# Designing a minibinder for asparagine synthetase B

The target is bacterial asparagine synthetase B.

Target sequence: MRQLIVLMFIAVASFSVQAQKFKGLDVSPLDKIQFPSDHGEAKTLLHVLYSRPQLKARELTKLAPHGKIWRTGANEAVEITFNVPMYLGETAIPVGSYSLFTIPGESEWTVIINKATNIWGAYNYSANKDVVRMQVPVVQTDQSLEAFSIAIEAIEEEIHLHIGWDTVRISVPFRK

Starting binder: MDFDRMSADELVRYIYRRFPDLGIPEREAREVLEDEDARADVADALRLDGDYEAKQDVHDILGWELRDR

This is the structural model for those sequences.
Amino acid sequence: MRQLIVLMFIAVASFSVQAQKFKGLDVSPLDKIQFPSDHGEAKTLLHVLYSRPQLKARELTKLAPHGKIWRTGANEAVEITFNVPMYLGETAIPVGSYSLFTIPGESEWTVIINKATNIWGAYNYSANKDVVRMQVPVVQTDQSLEAFSIAIEAIEEEIHLHIGWDTVRISVPFRK
Amino acid sequence: MDFDRMSADELVRYIYRRFPDLGIPEREAREVLEDEDARADVADALRLDGDYEAKQDVHDILGWELRDR
Repeated sequence: MRQLIVLMFIAVASFSVQAQKFKGLDVSPLDKIQFPSDHGEAKTLLHVLYSRPQLKARELTKLAPHGKIWRTGANEAVEITFNVPMYLGETAIPVGSYSLFTIPGESEWTVIINKATNIWGAYNYSANKDVVRMQVPVVQTDQSLEAFSIAIEAIEEEIHLHIGWDTVRISVPFRK
Repeated sequence: MDFDRMSADELVRYIYRRFPDLGIPEREAREVLEDEDARADVADALRLDGDYEAKQDVHDILGWELRDR
């Protein structure tokens, strides 16, 4: 019986197969949003990949402190891809993929389009790769968003990227 | 775990054992954590539920401190 138990352990070890390790769902899920958002034949002008943290009863100013460079979400910084050239203010942004960083503020946020992609967190941000910065006003609302959220909307000749979390809302006015 | 009583060396060892892929060189983190206020901020982050949130907050606190130098 004791020798049979030892042989059974050896046999089990001899048949061990390396299994794939699949991660569980991310606690800050990755989402994609695009514009136009319709499922028709219209060519997509831009899309955004971003991870969506939740407040979980934490204060927004602790998660995204004023005056500090912020990945603008969770995990890697927001990634925005332009399939056509776009403008932010007077600055042309070539076709390509960029990171979107922000510097939160009380009345305004600074929005930053940066040439580096796949950037995880504040340490890895480099200002020498900024393409453009724009200060945009904060709009406070009475409705809290639990999950960090981005929406894209056409307003007149502009394409607005709306960013919301908790009661804070900002809009980034791109144009073709 | 009493993070408030840890020295800089103890915090660095704990952080990099828990988060070996933090993405900041250990030497730079040690330099930041010589400061008592930085240690307090990192200690608060280390108490968060879930390794995911703690890792992100620790990384960002260290990154911000290094930029302010």

Every structure and binding outcome here comes from computation, not experiment.

## Round 1: Q56->N, D57->L, R67->A

The predicted consequence of Q56->N, D57->L and R67->A, all in the binder's fourth helix, is a gain in binding. The shorter N56 keeps glutamine's contacts with target R71, N75 and W120, loses A74, and adds hydrogen bonds to R71 and N75. L57 finds a hydrophobic partner in target L63, where aspartate had no steady contact, while A67 gives up arginine's bonds to the target backbone at A122 and Y125.

No single change can take the credit. All three carry forward into the parent, the design that subsequent changes build on.

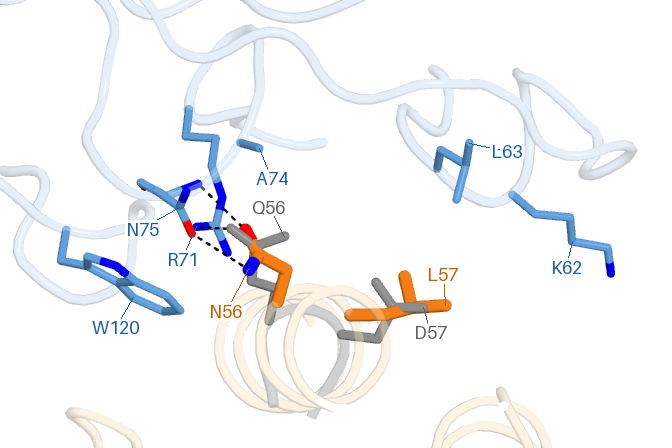
Q56->N and D57->L near target L63, R71, N75 and W120, with old side chains gray, new ones orange and target residues blue. Each close-up shows one of several predicted models, with close polar atoms joined by dashes; a bond that most other predictions lack is treated as absent in the text.

## Round 2: L22->Y

With L22->Y, binding would probably be compromised. This loop leucine only grazes target W120, and tyrosine makes no lasting contact. Binder H59 also loses its contact with target G121 and its hydrogen bond to the Y123 backbone, so the damage may be indirect. The parent keeps leucine.

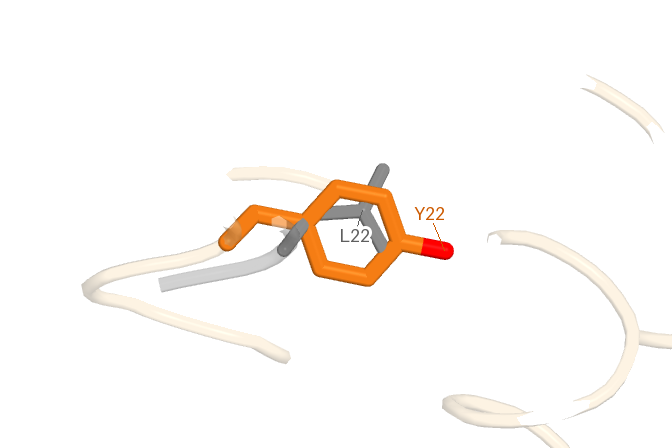
L22->Y, with no target residue close enough to draw.

## Round 3: G63->V

Relative to the parent, G63->V strengthens the predicted association and is kept. Neither residue touches the target steadily in this comparison, so contacts don't explain the gain. Replacing a flexible glycine may steady the fourth helix.

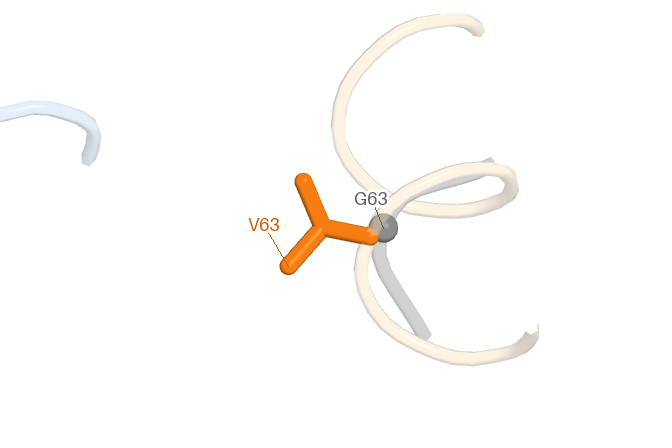
G63->V, with the old binder overlaid on the new pose and no target residue in range.

## Round 4: E53->S

Computationally, the binder carrying E53->S binds far less favorably than the parent. Here the glutamate forms a salt bridge with target R71, rests against A74 and hydrogen-bonds to N75. Serine, short and uncharged, keeps none of this. The pose shifts, and binder H59 no longer packs against target Y123. E53 stays.

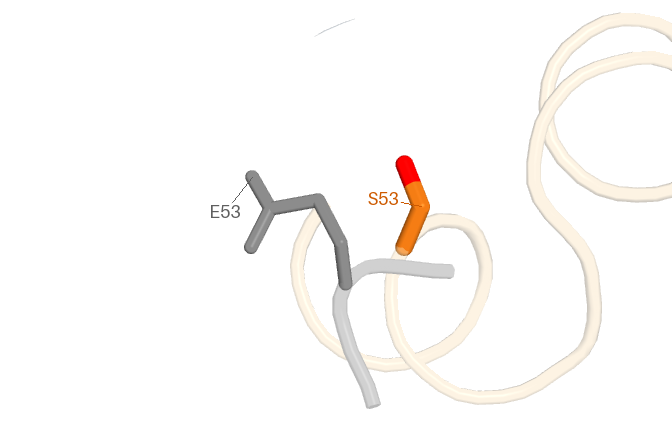
E53->S, with the old binder overlaid on the new pose and no target residue in range.

## Round 5: N56->Q

Introduce N56->Q and you get a steep decline in predicted binding. Asparagine sits against target R71 and W120 and bonds to the N75 backbone, whereas the glutamine variant cannot be placed reliably on the target. Glutamine did fit in the starting design, so its extra length may be a problem only alongside the other changes. N56 stays.

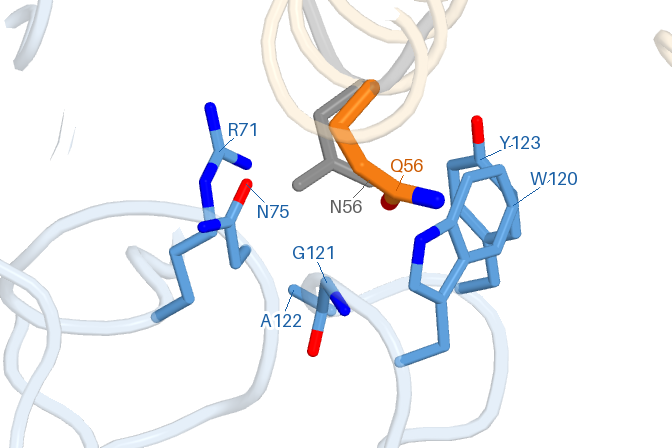
N56->Q overlaid on the parent's pose, near target R71, N75 and W120 to Y123.

## Round 6: G50->V

The predicted call on G50->V is essentially no effect on binding. Valine leans on target V27, which the loop glycine only brushed, but this added hydrophobic contact brings no clear benefit. The parent keeps glycine.

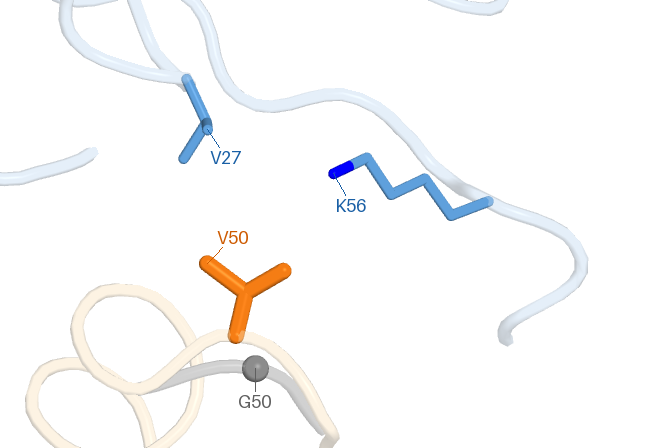
G50->V near target V27 and K56, with the old binder overlaid on the new pose.

## Round 7: Y52->S

For Y52->S, the modelled result is a gain in binding. In the parent, tyrosine merely skims target K23, D26, N75 and W120, and serine is similarly loose against D26, V27 and N75. Next door, binder E53 gains a contact with target R58. Removing an underused ring may let its neighbors settle, and S52 joins the parent.

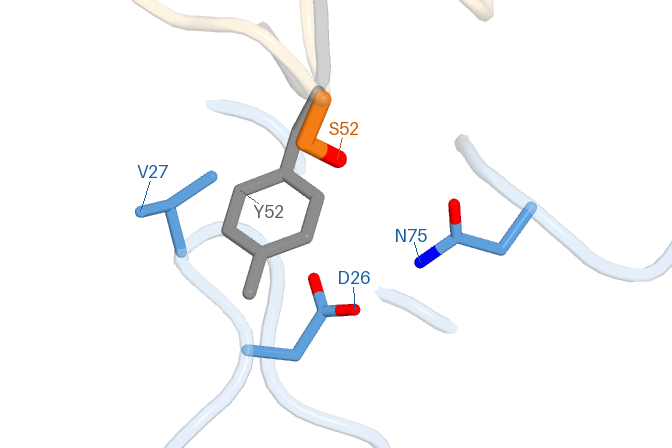
Y52->S near target D26, V27 and N75, with the old binder overlaid on the new pose.

## Round 8: P25->R, K55->W, D60->Y

Making P25->R, K55->W and D60->Y together is expected to compromise binding severely. In the parent, P25 lies against target Y123, K55 lies against W120, and D60 forms a salt bridge with R71. The variant has no trustworthy pose and is dropped. Lost charge pairing or added bulk could be responsible, but the effects can't be separated.

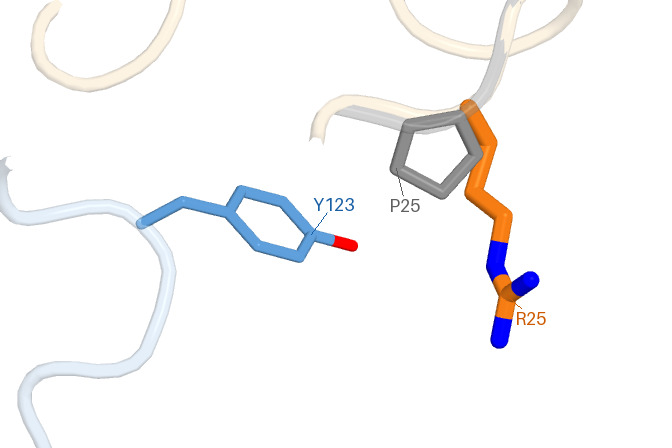
P25->R overlaid on the parent's pose, beside target Y123.

## Round 9: N56->L

Compared with the parent, N56->L greatly weakens the computed association. Asparagine hydrogen-bonds to target R71 and N75, while leucine leaves the binder without a convincing placement. The two are similar in size, which suggests that the polar amide matters here, just as the glutamine result suggests that its reach does. N56 stays.

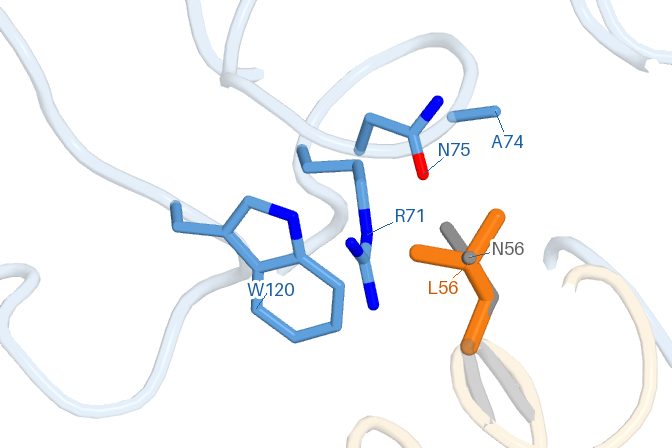
N56->L overlaid on the parent's pose, near target R71, A74, N75 and W120.

## Round 10: L22->Y

Tried on the current parent, L22->Y gives much less favorable modelled binding. Again, leucine's faint touch on target W120 disappears, and this time binder E53 trades its contact with target R58 for V27. These small differences don't explain so large a loss. Leucine remains.

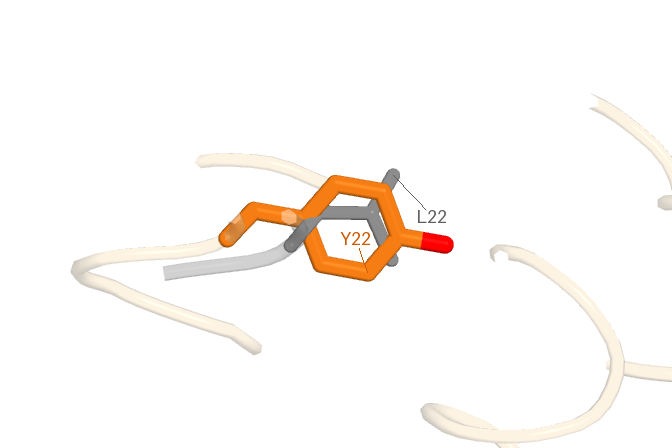
L22->Y in the current parent, with no target residue close enough to draw.

## Round 11: L48->Y

Put in L48->Y and predicted binding declines. Tyrosine keeps this loop leucine's contact with target R58 and adds K56. The pose shifts, bringing binder D41 to target K62 and binder D44 to target R58, but binder I24, P25 and E28 all lose interactions with target Y123. The new contacts apparently don't repay that loss, so L48 stays.

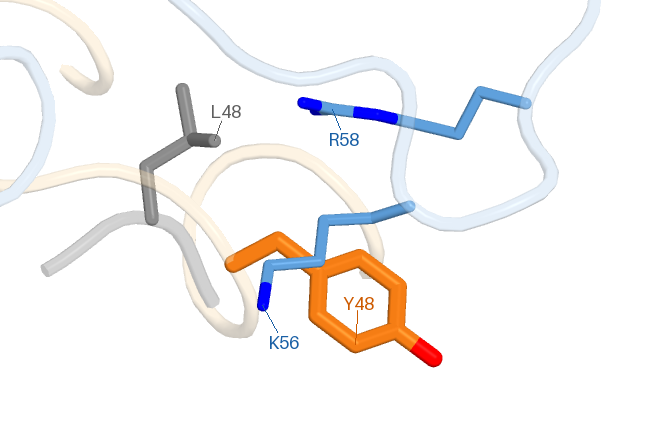
L48->Y near target K56 and R58, with the old binder overlaid on the new pose.

## Round 12: W64->V

The prediction for W64->V is reduced binding. Tryptophan spans target P65 and K68 and hydrogen-bonds to the I69 backbone. Valine retains only the K68 contact, presumably because it is small and its side chain cannot donate a hydrogen bond. The change is discarded.

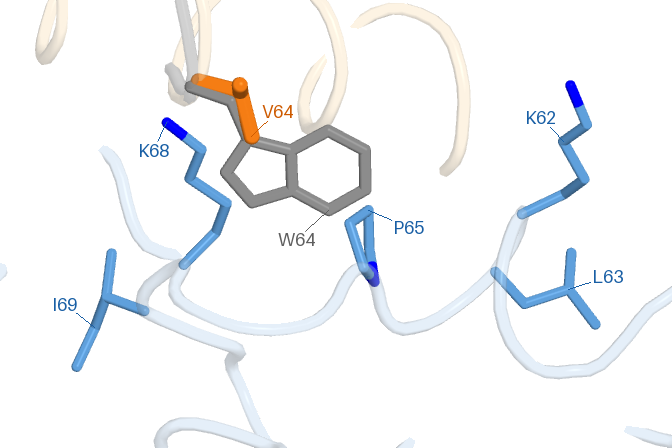
W64->V near target P65, K68 and I69.

## Round 13: L22->I, L48->V, E53->M

The computed consequence of L22->I, L48->V and E53->M is a loss in binding. I22 grazes target W120 much as leucine did, while the shorter V48 hardly reaches target R58. M53 touches target V27 and R58 but cannot form glutamate's salt bridge, which in this parent is with K56.

Binder S52 gains a hydrogen bond to target D26, and binder L57 leaves target L63. The blame can't be assigned to one change, and none is kept.

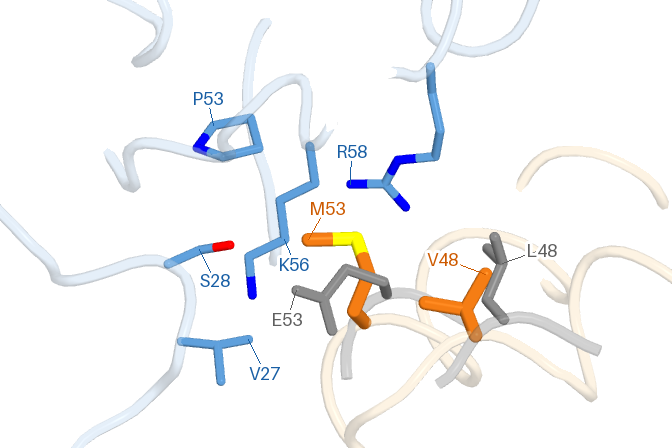
E53->M and L48->V near target V27, K56 and R58.

## Round 14: W64->R

With W64->R, binding is expected to suffer badly. Arginine still lies against target P65 and K68, but bonds to the backbone of K62 and L63 instead of I69. Binder L57 also loses its contact with target L63. Taken with the valine result, this suggests the site prefers a broad ring that can also bond to I69. W64 stays.

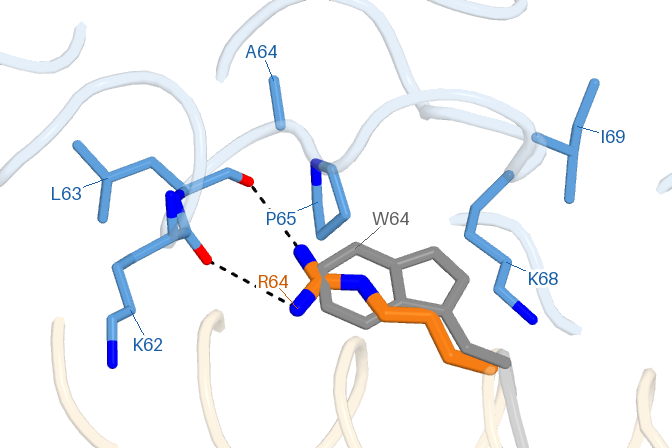
W64->R near target K62, L63, P65, K68 and I69.

## Round 15: H59->F

Relative to the parent, H59->F weakens the predicted association. Phenylalanine keeps histidine's packing against target W120, G121 and Y123 but loses the hydrogen bonds to the A122 and Y123 backbone. Histidine's ring nitrogens therefore seem to matter, and the parent keeps H59.

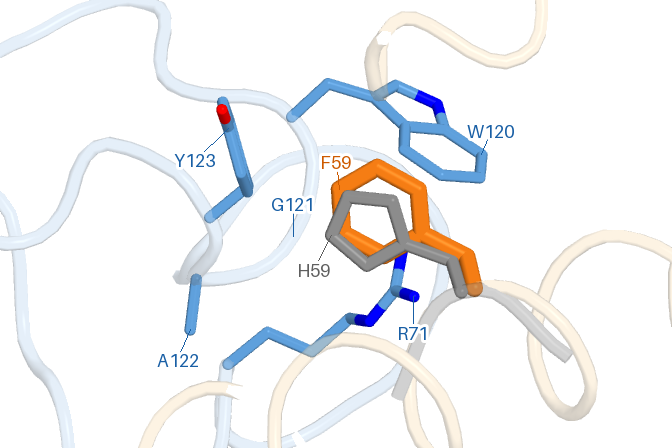
H59->F near target R71 and W120 to Y123.

## Round 16: S52->D, K55->E, D68->K

Computationally, the binder carrying S52->D, K55->E and D68->K binds far less favorably than the parent. Serine's light contacts vanish, as do K55's contact with target W120 and D68's salt bridge to target K68. The pose shifts, and binder L48 and L57 lose their partners too. Repulsion between the new lysine and target K68 is plausible, but it isn't tested alone. All three changes are dropped.

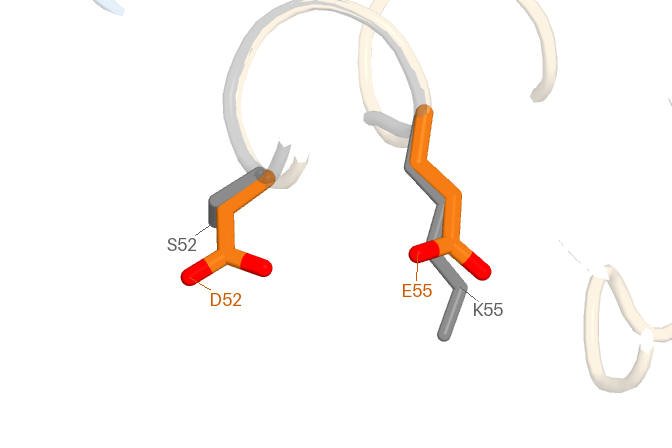
S52->D and K55->E, with the old binder overlaid on the new pose and no target residue in range.

## What this target wants

The best design is the one from round 7, carrying Y52->S, Q56->N, D57->L, G63->V and R67->A. It is predicted to bind far better than the start, with a confidently modelled interface.

Final binder: MDFDRMSADELVRYIYRRFPDLGIPEREAREVLEDEDARADVADALRLDGDSEAKNLVHDILVWELADR

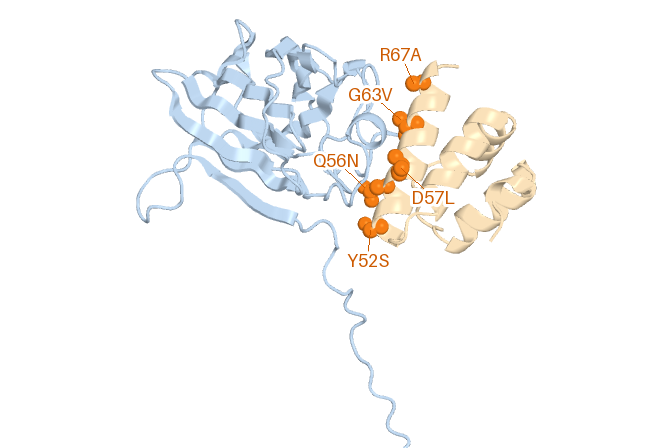
The final complex, with the target pale blue, the binder pale orange and side chains that differ from the start as orange spheres.

The predictions favor an interface carried by the binder's fourth helix, with polar side chains matched to the target's loops. Asparagine at 56 bonds to target R71 and N75, and histidine at 59 to the A122 and Y123 backbone. The acidic E53, D60 and D68 pair with target K56, R71 and K68, though only E53 is tested alone.

Around these, the models favor tryptophan at 64 against target P65 and K68, a small serine at 52, and valine at 63, which touches target A122 and Y123 in the final complex. Binder L48, K55 and L57 rest on target R58, W120 and L63 respectively, while binder I24, P25, E28 and L66 gather around target Y123.

The predictions argue against tyrosine at binder positions 22 and 48, lengthening or removing the amide at 56, and giving up the charge at 53 or the hydrogen-bonding rings at 59 and 64. They favor preserving these matched interactions over simply adding contacts.